The target was the CRISPR-associated endoribonuclease Cas2 from Actinomycetes.

Target sequence: MALTVIVAYDISEDNRRARLAAVLQAYGDRIQKSVFVLSADQPLIDDLHRRARDIIDLDRDSVYFFRQCAPCWESVGVVGQATVAEPQRYWAVF

Starting minibinder sequence: SSKKRRRKMLKIVVRFFKEFEREQEDEDYEESEEKIELKLRAMANMTHHLLANGFTKEEIKKN

The predicted pose of the binder on its target:
């Protein structure tokens, strides 16, 4: 089952940054200079995690995988019923 | 350490938020509705992860 995964990174060295971006470009959309949105199942996430570790400098670089949480999205729907008190609520969780 | 990891996570997420705000205020910046929707979903998802890791809305807004 594929999930939406946001990958955000902080890599200062140009070659390492370009190499990681090239890997992520194959699987998803770049939505900012250092942020990609992917649709990935767990085996792909594990593979990307491993490839990222092989590319980055573990002492200097950071890469975060933010997986979509399905139960959390269901809980957000329940909170939406209190909208009379929080009219911008869909973005207020934000 | 866990504290250091949390700070780095917050920094990366806040950078995304600030850049998005800058893009929306830039009258020369144009983007498809699909791309804007992806960014909004990403913002919501990253905010969820910050809250789940013990950050408060105030901490997020201050950075």
């Amino acid at each position: 089952m594929a999930l939406t995964v946001i990958v955000a990174y902080d890599i200062s060295e140009d070659n390492r940054r370009a190499r990681l971006a090239a890997v992520l470009q194959a699987y998803g959309d770049r939505i900012q200079k250092s942020v990609f949105v992917l649709s990935a199942d767990q085996p792909l996430i594990d593979d990307l995690h491993r490839r990222a570790r092989d590319i980055i400098d573990l002492d200097r670089d950071s890469v975060y995988f933010f997986r979509q949480c399905a139960p959390c999205w269901e809980s957000v729907g329940v909170v939406g019923q209190a909208t009379v008190a929080e009219p911008q609520r869909y973005w207020a969780v934000f | 350490s866990s504290k250091k990891r949390r700070r780095k996570m917050l920094k990366i997420v806040v950078r995304f938020f600030k850049e998005f705000e800058r893009e929306q205020e830039d009258e020369d910046y144009e983007e498809s509705e699909e791309k804007i929707e992806l960014k909004l979903r990403a913002m919501a998802n990253m905010t969820h992860h910050l809250l789940a890791n013990g950050f408060t809305k105030e901490e997020i807004k201050k950075n």

All structures and binding changes described here were predicted by computation, and none was observed in an experiment.

The first design changed E to R at position 34, in the binder's second helix. Following this mutation, predicted binding was far weaker than for the starting sequence, which remained the baseline. E34 had made no stable contact with the target, and the variant could not be placed reliably, so the contacts did not explain the cost of reversing this charge.

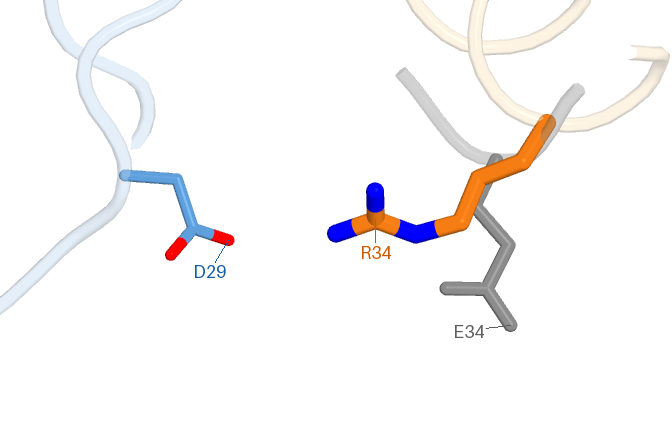
E to R at position 34, overlaid on the earlier pose near target D29, with the old side chain in gray, the new one in orange and the target in blue. Here and below, any dashes link polar atoms that lie close in one sampled model; the text counts only contacts that most of the models share.

Combining M to A at position 43 with H to E at position 48, both in the second helix, was of little consequence for predicted binding. Alanine gave up methionine's contact with target F94, while glutamate lay against target C69 and C72 as histidine had. Binder F17 moved from target F94 to W91, and binder F20 reached target Y90, which may have offset the loss. Neither mutation was kept.

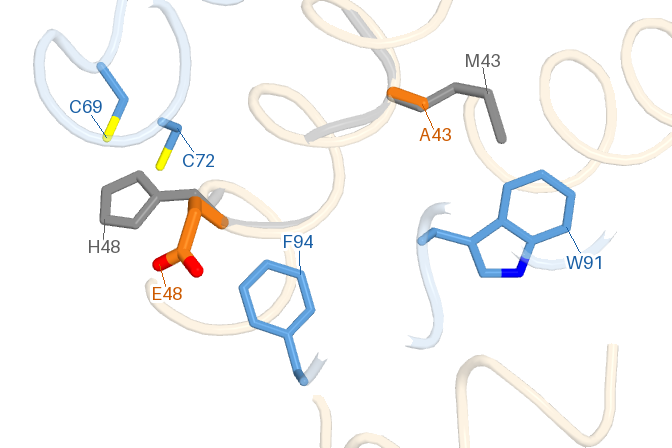
M to A at position 43 and H to E at position 48, with target C69, C72, W91 and F94.

A design with I to S at position 12 and V to L at position 13, in the first helix, was predicted to bind far worse than the baseline and was dropped. Binder I12 had nestled against target A8, Y9, D10 and Y64, and binder V13 against target F66. No reliable pose emerged. Small, polar serine may have left a gap, or leucine may have crowded its neighbors.

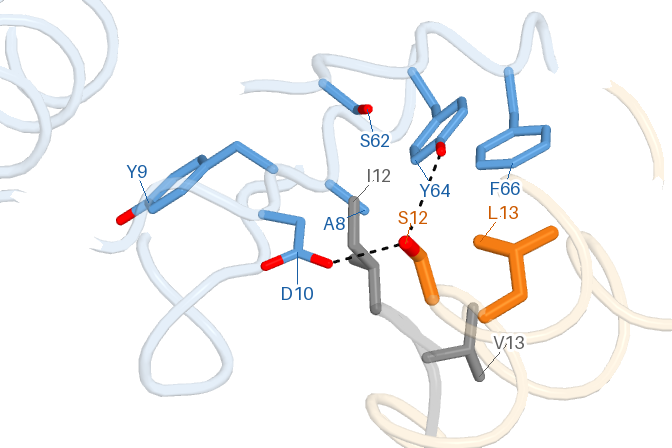
I to S at position 12 and V to L at position 13, with target A8, Y9, D10, Y64 and F66.

After E to L at position 19 and L to F at position 38, the binder showed a large loss in predicted affinity, and the baseline stood. E19, in the first helix, had rested on target Q32, and L38, in the second, on target I31 and V37. An aromatic ring might have been too bulky there, but with two mutations and no dependable structure, the cause was unresolved.

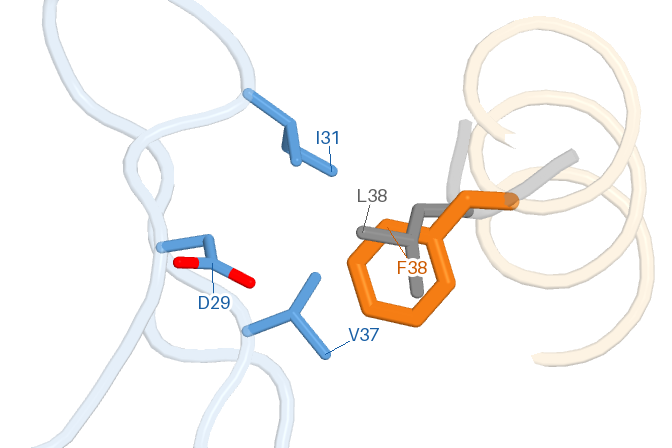
L to F at position 38, overlaid on the earlier pose with target D29, I31 and V37.

Incorporating K to R at position 8, in the first helix, left predicted affinity about the same. Both long, positively charged side chains lay against target Y64, consistent with a conservative exchange. Elsewhere, binder R41 gained a hydrogen bond to the backbone of target W73, without evident benefit. The mutation was not carried forward.

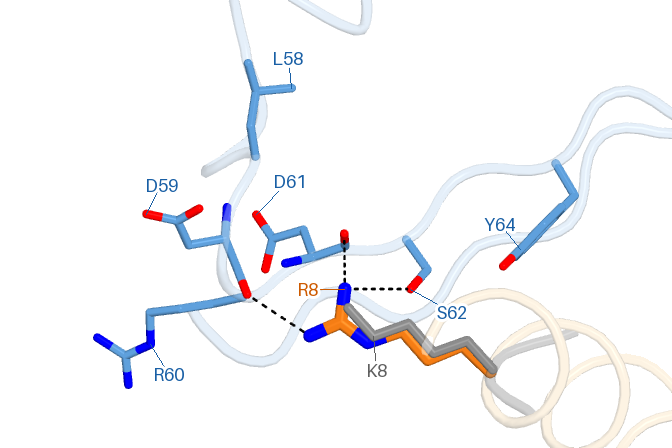
K to R at position 8, with target R60, D61, S62 and Y64.

Given E to R at position 34 and N to T at position 45, both in the second helix, the binder was expected to bind better. R34 formed a salt bridge with target D29, which binder L38 now also touched. T45 kept asparagine's packing against target I6 and Q68, but hydrogen-bonded to Q68 instead of the F66 backbone. Binder K8 lost contact with target Y64. Since R34 alone had fared badly, its value apparently depended on context; threonine may have helped seat the helix so that the opposite charges could meet. This design became the baseline.

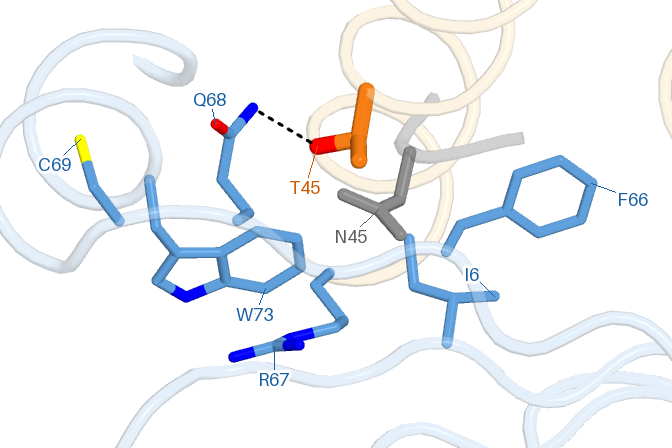
N to T at position 45, with target I6, F66, R67 and Q68.

Following H to Y at position 49, in the second helix, the modelled complex showed essentially unchanged binding. Tyrosine reproduced histidine's packing against target F66 and R67 and its hydrogen bond to the R67 backbone, suggesting that either polar ring could serve. Binder T45 lost its packing against target Q68. The baseline kept histidine.

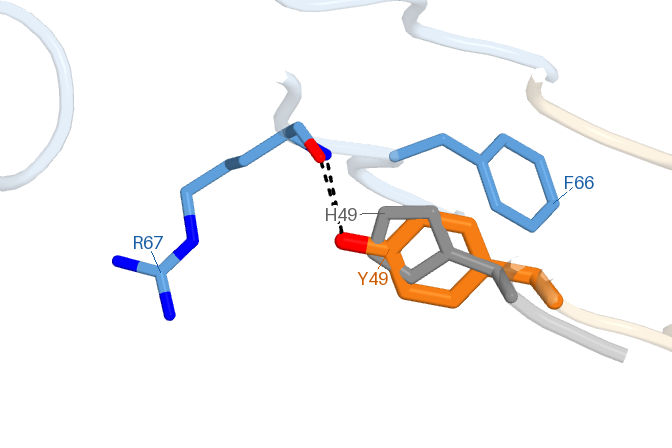
H to Y at position 49, with target F66 and R67.

Pairing F to K at position 16 with F to I at position 17, in the first helix, was harmful to predicted binding. F16 had covered target I31, Q32 and V35. Lysine kept the V35 contact and the main-chain hydrogen bond to Q32, and added hydrogen bonds to target S34 and the Y9 backbone. I17 lost phenylalanine's contact with target W91. The pose shifted, binder R5 and M9 lost their backbone hydrogen bonds to target Y64, and M9 left target F66. The new polar bonds seemed a poor trade for aromatic packing, and the pair was discarded.

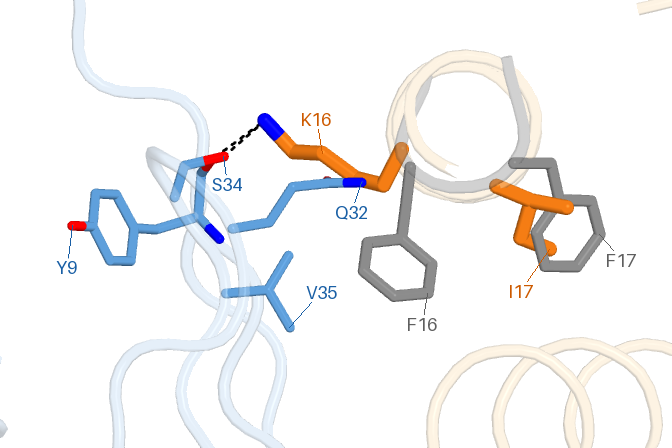
F to K at position 16 and F to I at position 17, with target Y9, Q32, S34 and V35.

The design with K to I at position 39 and I to S at position 60 was compared with the baseline, and its computed binding was far worse. In the second helix, I39 still touched target I31 but lacked lysine's hydrogen bond to that residue's backbone. In the third, S60 lost isoleucine's contact with target W91. The binder shifted, and its R34 and L38 disengaged from target D29, so the damage may have been partly indirect. Neither mutation was retained.

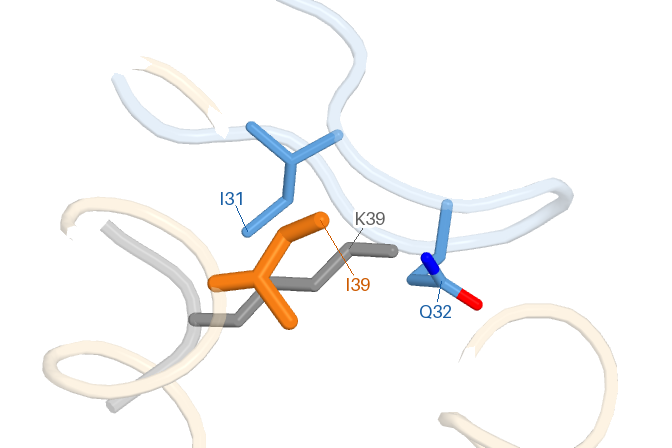
K to I at position 39, with target I31 and Q32.

After I to S at position 12 and E to T at position 19, predicted affinity fell far below the baseline. Serine only grazed target D10 and Y64, where isoleucine had packed against both as well as A8 and Y9. T19 still met target Q32. Binder R5 and R15 lost their hydrogen bonds to target Y64 and Y9, respectively, although binder A44 reached target Y90. Lost nonpolar bulk at position 12 was a plausible cause, but position 19 could also have contributed. The pair was dropped.

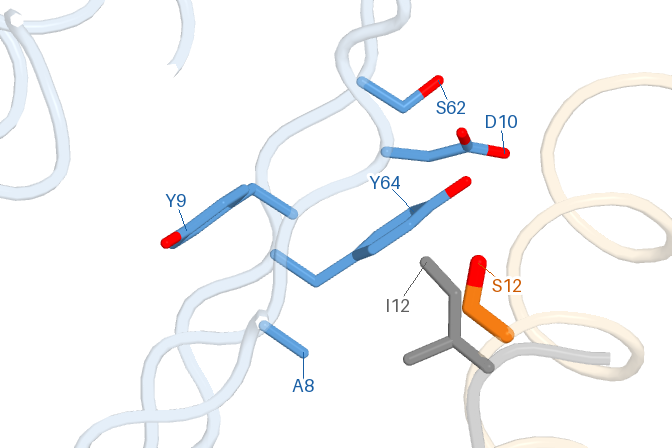
I to S at position 12, with target A8, Y9, D10 and Y64.

Incorporating M to T at position 9 and E to W at position 21, both in the first helix, reduced predicted affinity. The shorter threonine touched target Y64 but no longer F66, and in the shifted pose the binder backbone at positions 5 and 9 lost its hydrogen bonds to Y64. E21 had only brushed target Q88 and R89, and tryptophan found no lasting partner. Methionine's reach may therefore have mattered. The baseline was unchanged.

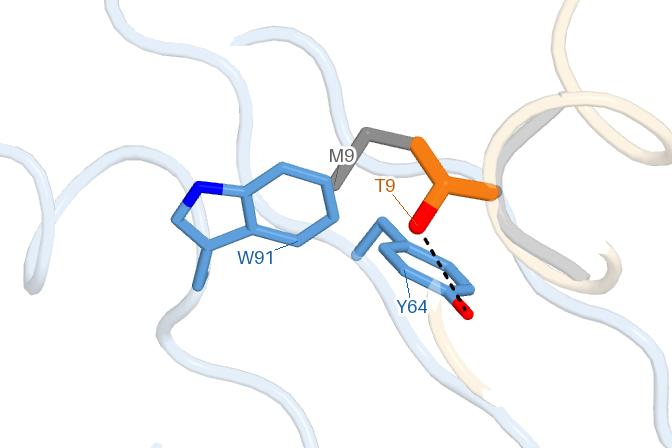
M to T at position 9, with target Y64 and W91.

With K to M at position 35 and R to I at position 41, both in the second helix, the binder was predicted to bind better. M35 stayed against target I31 without lysine's hydrogen bond to the target R30 backbone. R41 had touched target W73, E74 and V76, with a hydrogen bond to the W73 backbone and a salt bridge to E74; isoleucine instead met target Q68. The pose shifted, bringing binder L38 onto target V37 and binder H48 onto target C69. A better nonpolar fit may have outweighed the lost polar bonds, though neither mutation could be credited alone. Both entered the baseline.

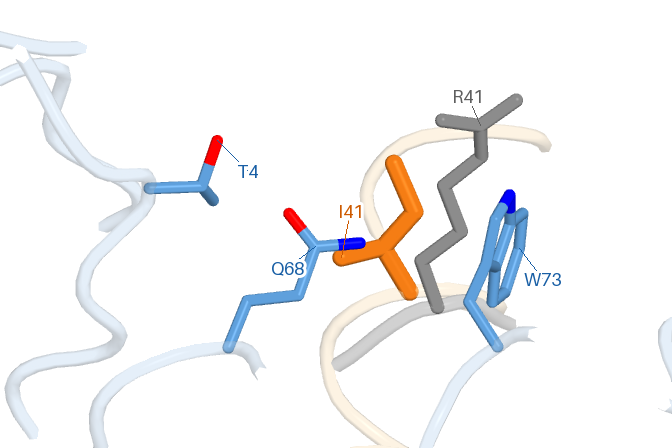
R to I at position 41, with target T4, Q68 and W73.

Following H to K at position 48, the complex showed improved predicted binding. Histidine had contacted target C69 and C72, whereas lysine lay against W73 in a target loop, where its long chain plausibly suited the broad ring. The binder moved again: its K8 reached target Q81, its M9 reached target V76, and its H49 hydrogen-bonded to the W73 backbone. Binder R5 lost its backbone bond to target Y64. The gain belonged to this single mutation, perhaps through the wider rearrangement, and the design became the baseline.

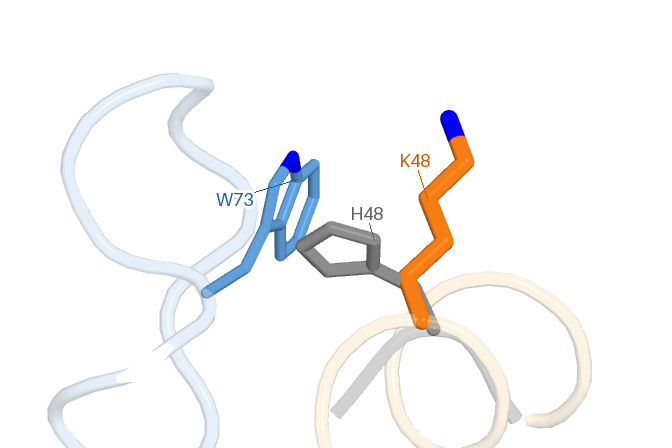
H to K at position 48, with target W73.

Together, R to G at position 34 and K to S at position 39 were very harmful to predicted binding. Glycine removed the salt bridge to target D29, and serine scarcely reached target I31, on which lysine had rested. Binder N53 also lost its packing against target E74. Both mutations shortened interface side chains, and glycine may additionally have loosened the second helix. Neither was kept.

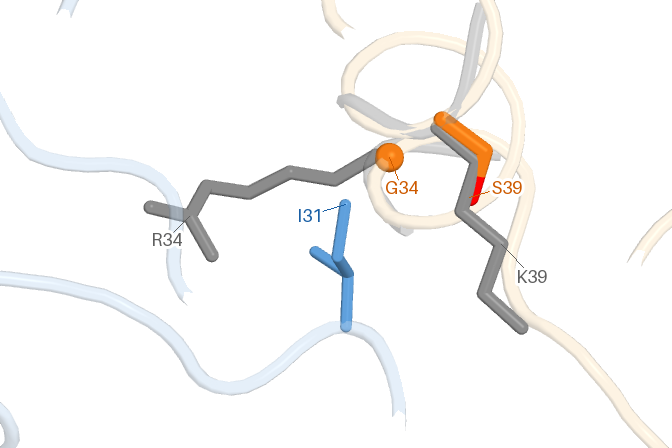
R to G at position 34 and K to S at position 39, with target I31.

A design carrying F to S at position 16 and E to K at position 19 was judged far worse in predicted binding and was set aside. It gave no trustworthy pose. In the baseline, F16 had spanned target I31, Q32 and V35, with E19 also against Q32. Losing the ring, reversing the charge, or both could have disrupted this patch.

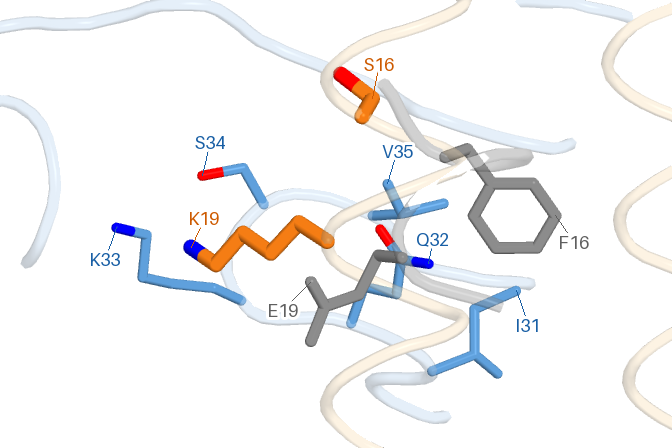
F to S at position 16 and E to K at position 19, overlaid on the earlier pose with target I31, Q32 and V35.

After F to L at position 20 and H to N at position 49, the binder lost predicted affinity. Position 20, in the first helix, only skimmed target Q32 either way. N49 kept the target F66 contact and R67 backbone bond and added a hydrogen bond to target Q88, but lost histidine's hold on target W73 and V76. As the pose shifted, binder A44 gained target W73, while binder K8, M9 and A52 lost packing against target Q81, V76 and W73, respectively. This suggested that a ring at position 49 was useful. The baseline stood.

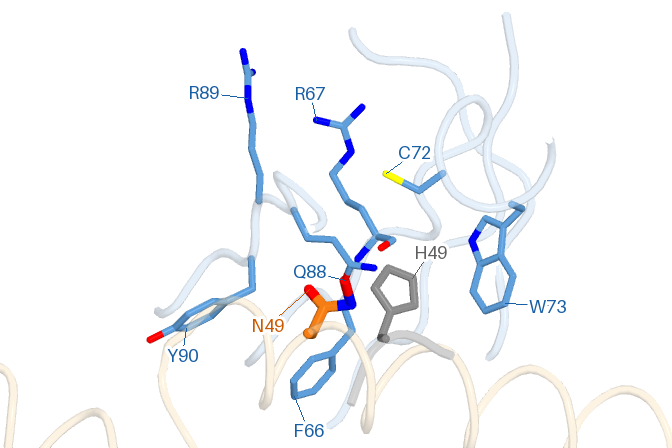
H to N at position 49, with target F66, R67, W73 and Q88.

Incorporating K to R at position 8 and I to V at position 12 lowered predicted affinity. R8 preserved lysine's contacts with target Q81 and added a hydrogen bond to the target R60 backbone. Valine, one carbon smaller than isoleucine, kept target A8 and Y64 but lost Y9 and D10. Binder K11 gained a salt bridge to target D10, and binder N53 stopped packing against target E74. Valine seemed the likelier cause, since R8 alone had been neutral, albeit on an earlier baseline. The pair was discarded.

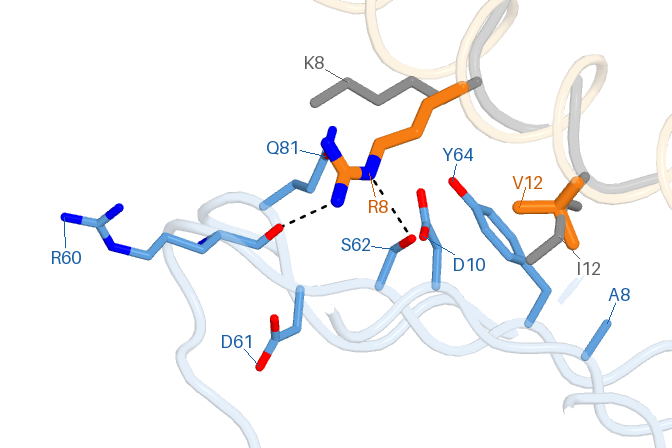
K to R at position 8 and I to V at position 12, with target A8, D10, R60, Y64 and Q81.

Given only E to L at position 19, the binder was expected to bind far worse, so glutamate stayed. Leucine still lay against target Q32, and the packing lost was elsewhere, between binder N53 and target E74. These contacts did not explain so large an effect. The result did suggest that position 19 could have contributed to the earlier losses in which it was mutated alongside another residue.

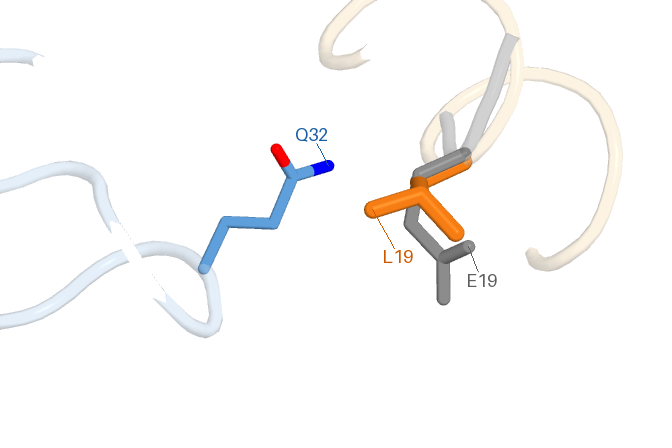
E to L at position 19, with target Q32.

The best design overall combined E to R at position 34, K to M at position 35, R to I at position 41, N to T at position 45 and H to K at position 48. It was predicted to bind far better than the start, with a confidently modelled interface.

Final sequence: SSKKRRRKMLKIVVRFFKEFEREQEDEDYEESERMIELKLIAMATMTKHLLANGFTKEEIKKN

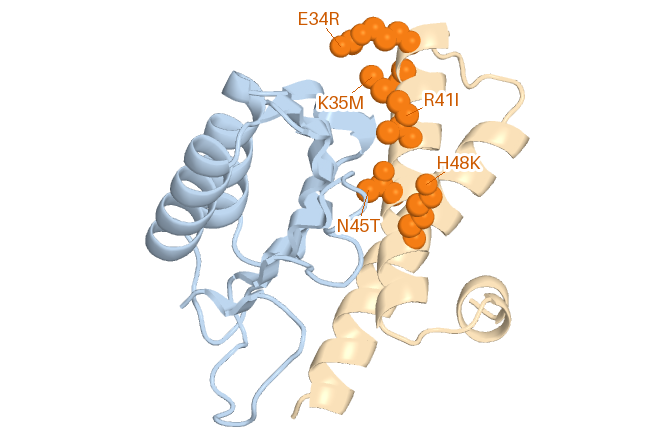
The whole final complex, with the target in pale blue, the binder in pale orange and side chains that differ from the start as orange spheres.

Against this target, the predictions favored two helices laying nonpolar side chains across its strands. On the first, binder M9 and V13 met target F66, I12 filled the patch around target A8 and Y64, and F16 covered target I31, Q32 and V35. Designs with smaller or more polar residues at positions 9, 12 or 16 all fared worse, although each carried a second mutation. Glutamate was favored at position 19, where every replacement came with a large predicted loss, for unclear reasons.

On the second helix, the predictions favored nonpolar M35 and I41 as a pair, with binder L38 and the long K39 against target I31, and binder A42 and M46 against target I6. Binder R34, opposite target D29, was favored together with T45 but not alone. Near target W73, they favored lysine at position 48 and a hydrogen-bonding ring at position 49. They disfavored shortening positions 34 and 39 together, and generally disfavored giving up close packing in exchange for extra hydrogen bonds.